The target is UV radiation resistance associated protein, possibly just one domain of it: MGGRQRNISICGLELDSSVIKKNKDVLMENDNGNNVERLAAALGYVAHIVQLLATYFDIPLRYPVKSNNSRSYVEESTSKNSKFPLYIDHRTYVERERTRFAYAVFLLNKDIEQILNAHGLDAYGVAPHQILNNLHKFLSFSN

The starting design was a minibinder of 92 residues: SDEEEEKEEKIEELKDLLKDMILLFDIVIKARKNGKKSKDKKLARDFTAFLKFLKKSFKKIAKEIKKEIEKYDLEDEELISLLKEFEKMLKN

The site centred on a target helix with a largely nonpolar middle, made of Thr99, Ala102, Tyr103 and Phe106. Tyr93, Glu95 and Arg96 lay toward one end, and Lys110 and Glu113 toward the other. The binder laid its first two helices across this surface. All structures and binding outcomes here are predictions, with no affinity measurements behind them. Three-letter residue names refer to the target unless marked as the binder's, and every mutation was in the binder.

The first candidate changed aspartate 46 to glutamate and lysine 56 to glutamate, both in the second helix. The aspartate had rested against Phe106 and Val126 and paired with Lys110, close to the like charge of Glu113; the lysine had no lasting contact. Predicted binding was weaker, and the starting design remained the current lead. The variant could not be placed reliably. A longer acid may fit poorly between those charges, though either mutation could be responsible.

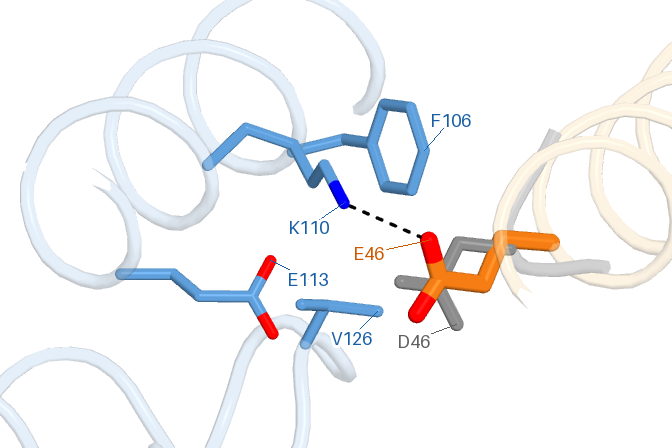
Aspartate 46 to glutamate, with the old side chain gray, the new one orange, and the target's Phe106, Lys110, Glu113 and Val126 blue. Dashes in these pictures mark polar contacts in a single prediction; a bond that most other predictions lack is treated as absent in the text.

Next came leucine 23 to glutamate and phenylalanine 47 to isoleucine. The leucine, in the first helix, had no steady partner, while the phenylalanine, in the second, lay against Tyr103, Phe106 and Leu107. This candidate outperformed the start by a wide margin in silico and became the current lead. The glutamate grazed Lys80, and the isoleucine kept only Phe106. The binder's Leu54 gained Thr99, while its Ile27 lost Glu76, Ser79 and Tyr103. A smaller residue at 47 may have let the helices settle differently, but neither mutation was tested alone.

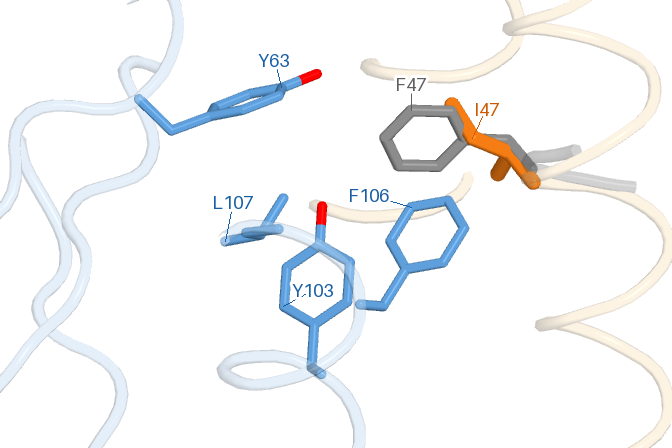
Phenylalanine 47 to isoleucine, beside the target's Tyr103, Phe106 and Leu107.

On that background, glutamate 23 to phenylalanine was paired with leucine 43 to alanine. The glutamate had just reached Lys80, and the leucine had brushed Arg62, Tyr63 and Lys110. Predicted binding was far weaker, and no dependable binding geometry emerged. Alanine may have left a gap where even light contacts were useful.

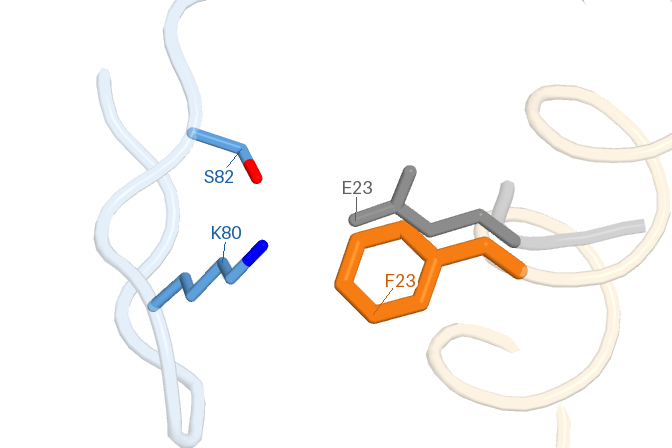
Glutamate 23 to phenylalanine, overlaid on the earlier pose near the target's Lys80 and Ser82.

Another candidate combined glycine 35 to alanine, at a first-helix position with no steady contact, and leucine 54 to methionine, where the leucine met Thr99. The pair was expected to enhance affinity, and both mutations entered the current lead. Methionine kept Thr99, alanine stayed off the target, and the binder's Ile27 regained Ser79. Alanine may have steadied the helix, or the flexible methionine may have fitted more comfortably.

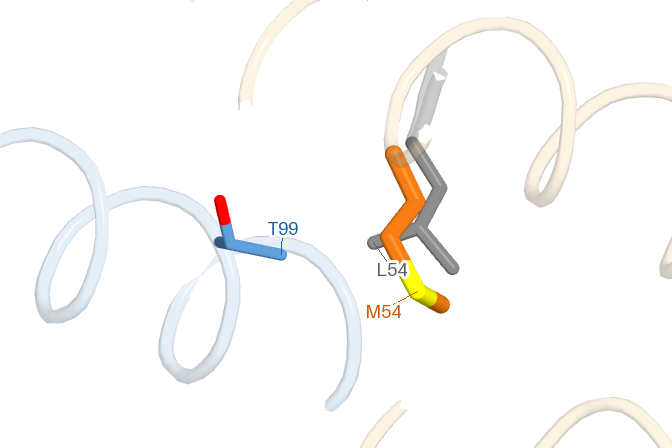
Leucine 54 to methionine, with the target's Thr99.

Aspartate 20 to asparagine and alanine 31 to proline both fell in the first helix. The aspartate had formed a salt bridge with Arg96, and the alanine had skimmed Glu76, Thr78 and Tyr103. The candidate underperformed badly in silico. Asparagine made only faint contact with Arg96, as proline did with Glu76 and Tyr103. Losing the charge pair probably hurt, and so might proline, which lacks the amide hydrogen that helical bonding needs.

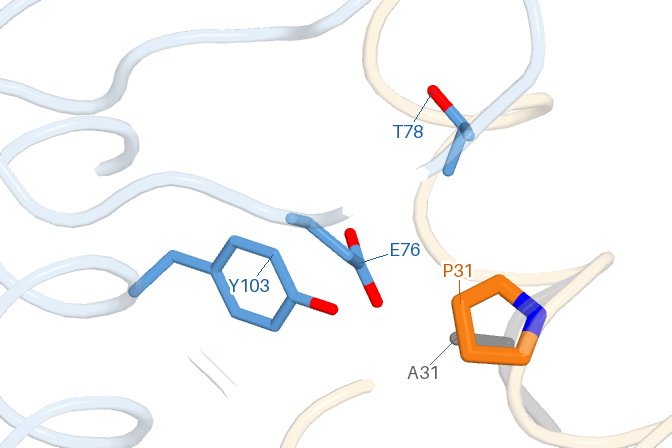
Alanine 31 to proline, near the target's Glu76, Thr78 and Tyr103.

Aspartate 20 to histidine was then tried with phenylalanine 50 to leucine, replacing the partner of Arg96 and a ring seated against Ala102, Tyr103 and Phe106. Predicted affinity fell steeply. The complex was too uncertain to read contacts from, but giving up both a negative charge and a broad, flat surface is a plausible cause.

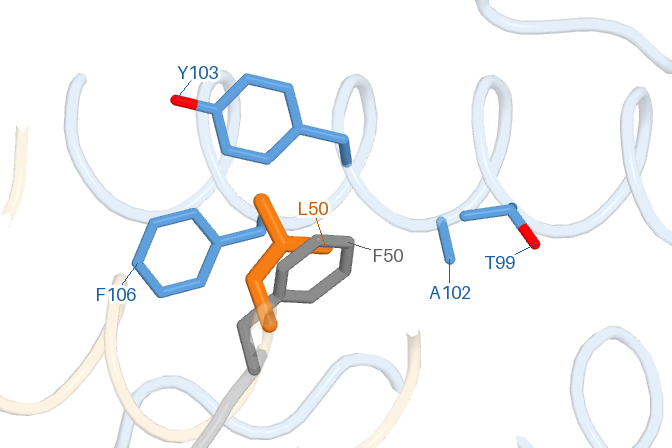
Phenylalanine 50 to leucine, overlaid on the earlier pose with the target's Ala102, Tyr103 and Phe106.

The next candidate carried lysine 42 to asparagine and lysine 60 to arginine. The former lysine had bridged to Glu113 while sitting near Lys110, and the latter had grazed Glu95. Predicted binding was essentially unchanged, so the current lead stayed. Asparagine lightly touched Lys110, and arginine came near the like charge of Arg98. At 42, removing an attraction and a repulsion together may have evened out.

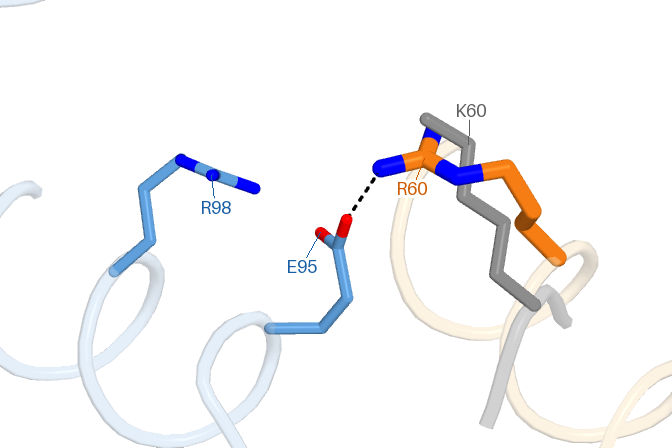
Lysine 60 to arginine, with the target's Glu95 and Arg98.

Glutamate 13 to isoleucine accompanied lysine 42 to arginine. The glutamate had leaned on Tyr93, and the lysine had paired with Glu113. These mutations were expected to reduce affinity greatly. Yet isoleucine kept Tyr93, and arginine bridged to both Glu113 and Asp122, so the contacts did not explain the loss.

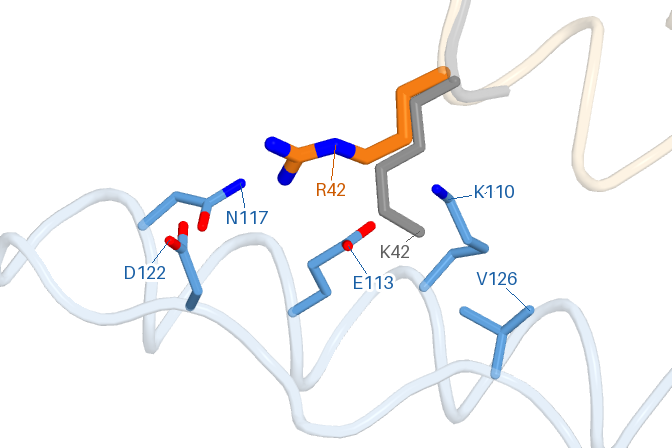
Lysine 42 to arginine, among the target's Lys110, Glu113 and Asp122.

Glutamate 13 to valine, again beside Tyr93, came with serine 57 to histidine, where the serine had hydrogen bonded to Glu95 and Thr99. This candidate underperformed in silico. Valine retained Tyr93, but histidine bonded only to Glu95, and the binder's Ile27 lost Ser79. A small hydroxyl may suit the space at 57 better than a ring.

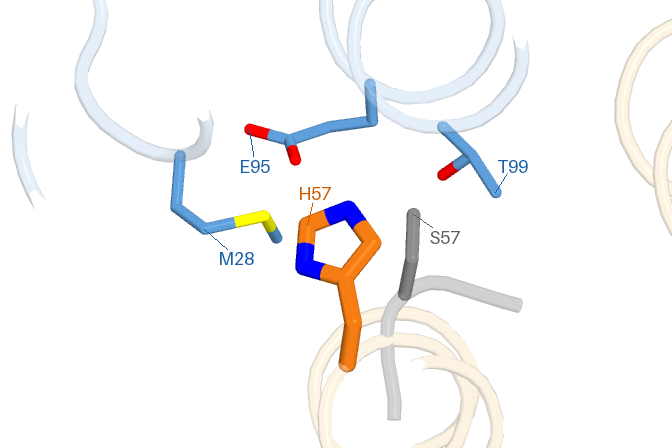
Serine 57 to histidine, near the target's Met28, Glu95 and Thr99.

Glutamate 13 to phenylalanine was combined with leucine 24 to valine. The glutamate had contacted Tyr93, and the leucine Phe84 and Thr99. Predicted binding weakened. Phenylalanine met Val94 instead, and valine traded Phe84 for Arg100. The binder's Asp20 and Glu23 gained salt bridges to Arg100, while its Phe53 left Ala102. The new charge pairs apparently did not make up for the altered packing.

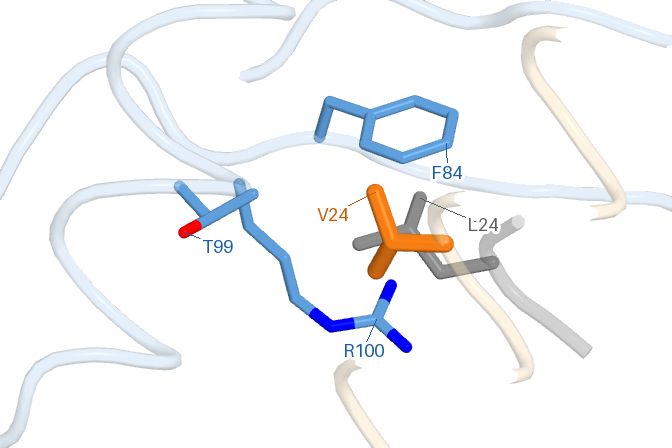
Leucine 24 to valine, with the target's Phe84, Thr99 and Arg100.

Then came phenylalanine 50 to histidine and glutamate 64 to proline. The ring had covered Ala102, Tyr103 and Phe106, whereas the glutamate had no regular partner. The candidate ran about level in silico and was not kept. Histidine preserved those contacts and proline added none, suggesting that another flat ring could serve at 50, at least in this pairing.

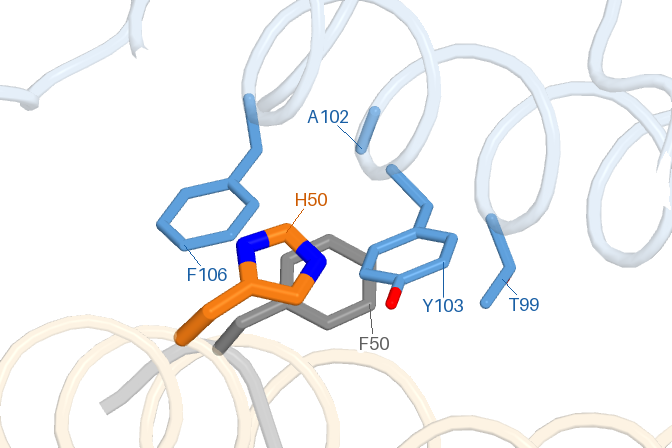
Phenylalanine 50 to histidine, beside the target's Ala102, Tyr103 and Phe106.

Leucine 43 to tyrosine and glutamate 64 to arginine followed. In the current lead, the leucine rested on Lys110 and the glutamate was free of the target. Modelled affinity dropped. Tyrosine nevertheless reached Arg62, Tyr63, Phe106 and Lys110, with a hydrogen bond to Tyr63; arginine brushed Tyr93, and the binder's Ile27 gained Tyr103. These richer contacts gave no clear reason for the decline.

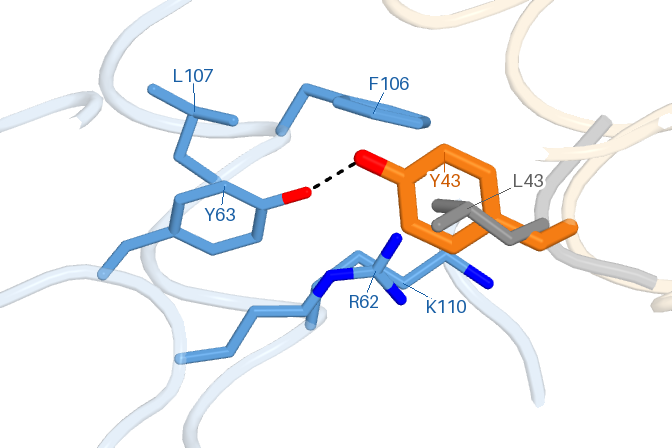
Leucine 43 to tyrosine, among the target's Arg62, Tyr63, Phe106 and Lys110.

Glutamate 13 to phenylalanine returned alongside lysine 42 to tryptophan, replacing the partners of Tyr93 and Glu113 respectively. Predicted binding was much weaker. Phenylalanine stayed against Tyr93, but tryptophan found no stable contact, and the binder's Ile27 lost Ser79. The missing salt bridge seems an incomplete explanation, since the candidate with asparagine at 42 had lost it without evident cost.

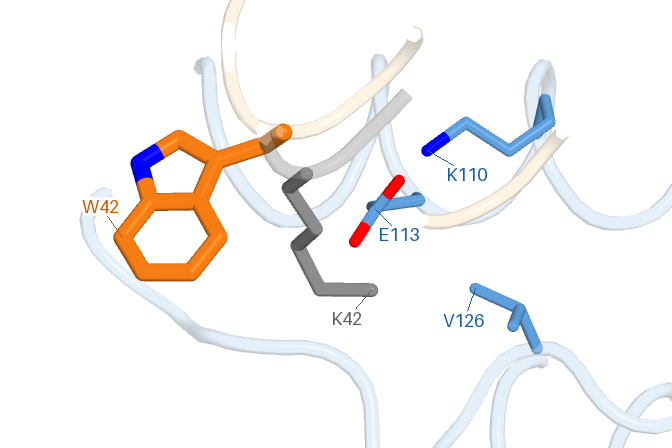
Lysine 42 to tryptophan, with the target's Lys110, Glu113 and Val126.

Another candidate changed glutamate 13 to leucine and glutamate 23 to threonine. The first lay against Tyr93, while the second had no persistent contact in the current lead. A large loss of affinity was predicted, and neither new residue engaged the target. Losing Tyr93, removing negative charge near the target's arginines and threonine's modest helix propensity could all have contributed.

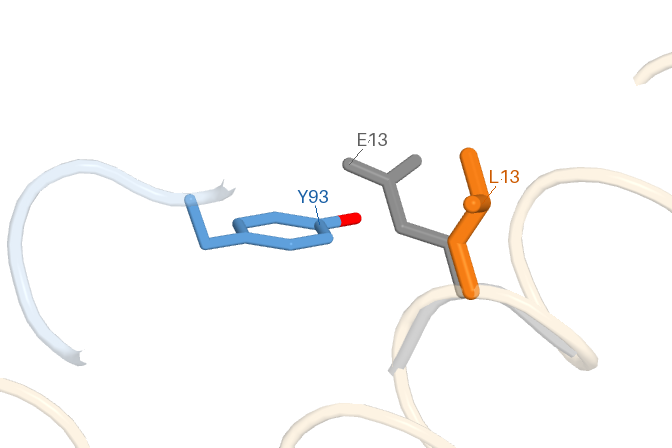
Glutamate 13 to leucine near the target's Tyr93, with the old binder overlaid on the new pose.

Leucine 17 to arginine was tried with leucine 43 to tyrosine. The first leucine had nestled against Tyr93 and Arg96, and the second against Lys110. In silico, the candidate fell far behind the current lead, and its placement was uncertain. A positive charge beside Arg96 was probably unfavorable, although the tyrosine may share the blame.

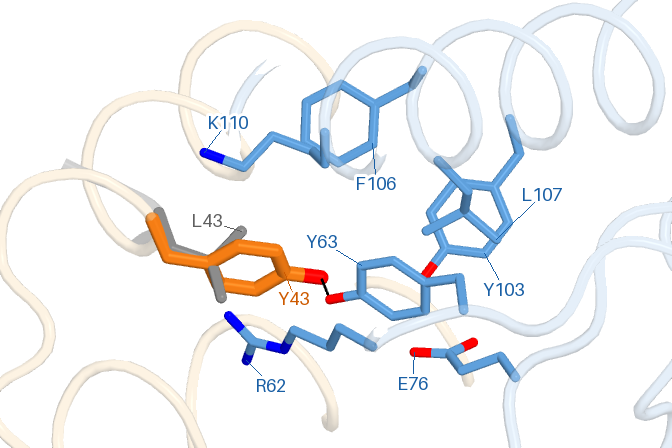
Leucine 43 to tyrosine, with the target's Arg62, Tyr63, Tyr103, Phe106 and Lys110.

Glutamate 23 to glutamine, at a position without a steady partner, was paired with phenylalanine 50 to histidine, over Ala102, Tyr103 and Phe106. Predicted binding weakened sharply. Glutamine remained unengaged and histidine kept the ring's neighbours, so the contacts offered no explanation. Histidine's earlier tolerance hints that the charge at 23 mattered, but its accompanying mutation had been different.

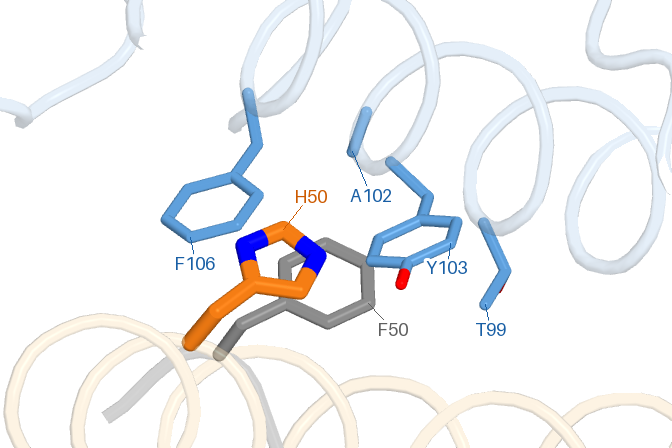
Phenylalanine 50 to histidine, near the target's Thr99, Ala102, Tyr103 and Phe106.

Leucine 43 to isoleucine and lysine 60 to tyrosine replaced a contact with Lys110 and a glancing one with Glu95. The pair was expected to reduce affinity. Isoleucine met Arg62 instead, tyrosine had no lasting partner, and the binder's Ile27 lost Ser79. Branching close to the backbone may suit position 43 less well than leucine's shape.

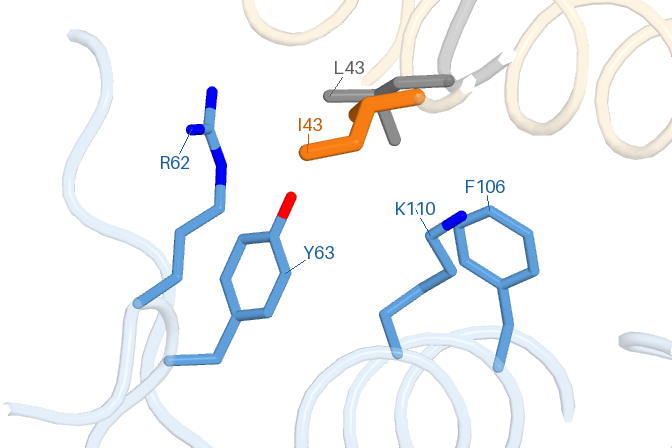
Leucine 43 to isoleucine, beside the target's Arg62, Tyr63 and Lys110.

Glutamate 23 to methionine came with phenylalanine 53 to tryptophan. The glutamate had been unengaged, and the phenylalanine had touched Ala102. Predicted binding hardly moved, and the current lead was retained. Methionine made no steady contact, tryptophan spanned Thr99 and Ala102, and the binder's Leu14 gained Tyr93. Either the charge at 23 was dispensable here, or the added packing offset its loss.

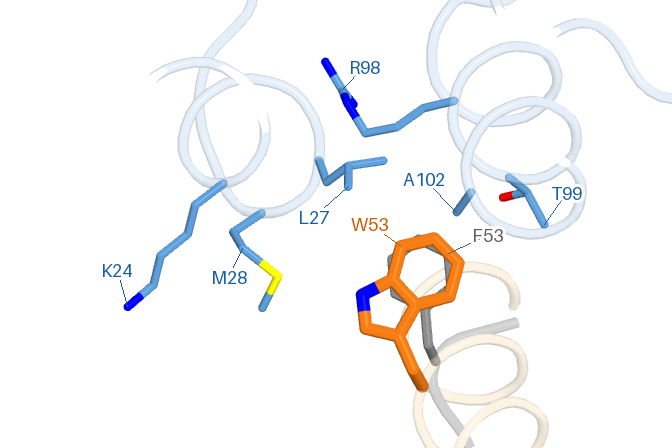
Phenylalanine 53 to tryptophan, among the target's Leu27, Met28, Thr99 and Ala102.

Methionine 21 to glutamine was combined with valine 28 to methionine in the first helix. The old methionine had no steady contact in the current lead, and the valine lay against Tyr103. Predicted binding was stronger, and both mutations were kept. Glutamine hydrogen bonded to Thr99, and the new methionine held Tyr103. The binder's Asp20 gained packing, a salt bridge and a backbone hydrogen bond with Arg100, while its Phe53 lost Ala102. The added polar bonds may explain the gain, though the two mutations were not separated.

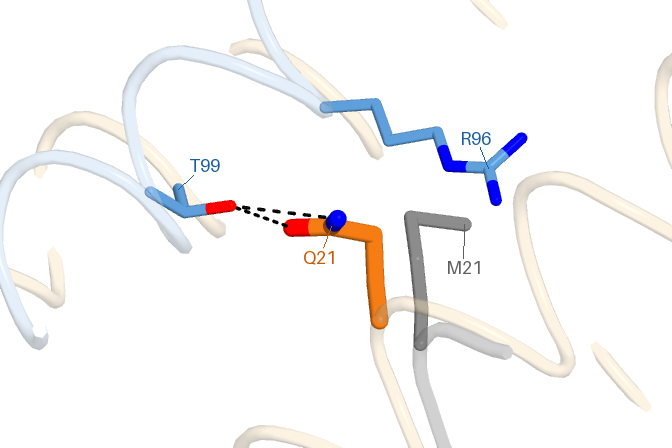
Methionine 21 to glutamine, with the target's Arg96 and Thr99.

That candidate was the best overall, with a confidently modelled interface and far stronger predicted binding than the start. This binder carried the new residues Gln21, Glu23, Met28, Ala35, Ile47 and Met54: SDEEEEKEEKIEELKDLLKDQIELFDIMIKARKNAKKSKDKKLARDITAFLKFMKKSFKKIAKEIKKEIEKYDLEDEELISLLKEFEKMLKN

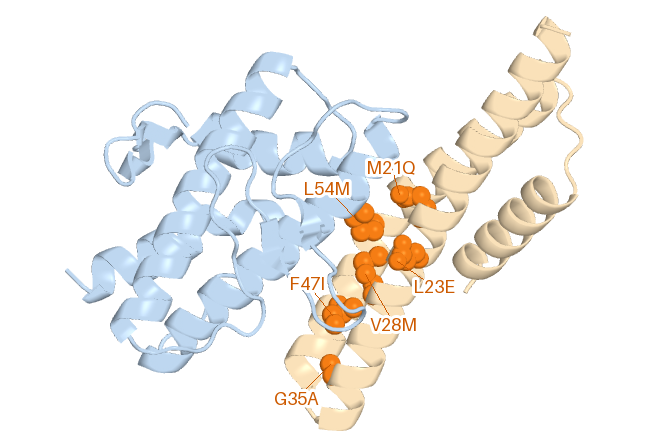
The final complex, with the target pale blue, the binder pale orange and side chains that differ from the start as orange spheres.

For this target, the predictions favored a nonpolar core bordered by matched polar groups. The binder's Leu24, Ile27 and Met28 gathered around the target's Tyr103, while the binder's Ile47, Phe50 and Met54 covered the stretch from Thr99 to Phe106. Aliphatic or flexible side chains suited that core, with a flat ring at 50. Around it, the favored binder had an acid at 20 for Arg96 and Arg100, another at 23 for Arg100, a hydrogen-bonding amide at 21 for Thr99, and aspartate at 46 for Lys110. It also kept glutamate at 13 and leucine at 17 against Tyr93, and leucine at 43 between Arg62 and Lys110.

The predictions argued against hydrophobic replacements at 13, a positive charge at 17, loss of the acid at 20, proline at 31, and alanine, isoleucine or tyrosine at 43. Because mutations came in pairs, each of these preferences is an inference. Extra contacts alone were a poor guide, since several candidates gained them and still lost predicted affinity.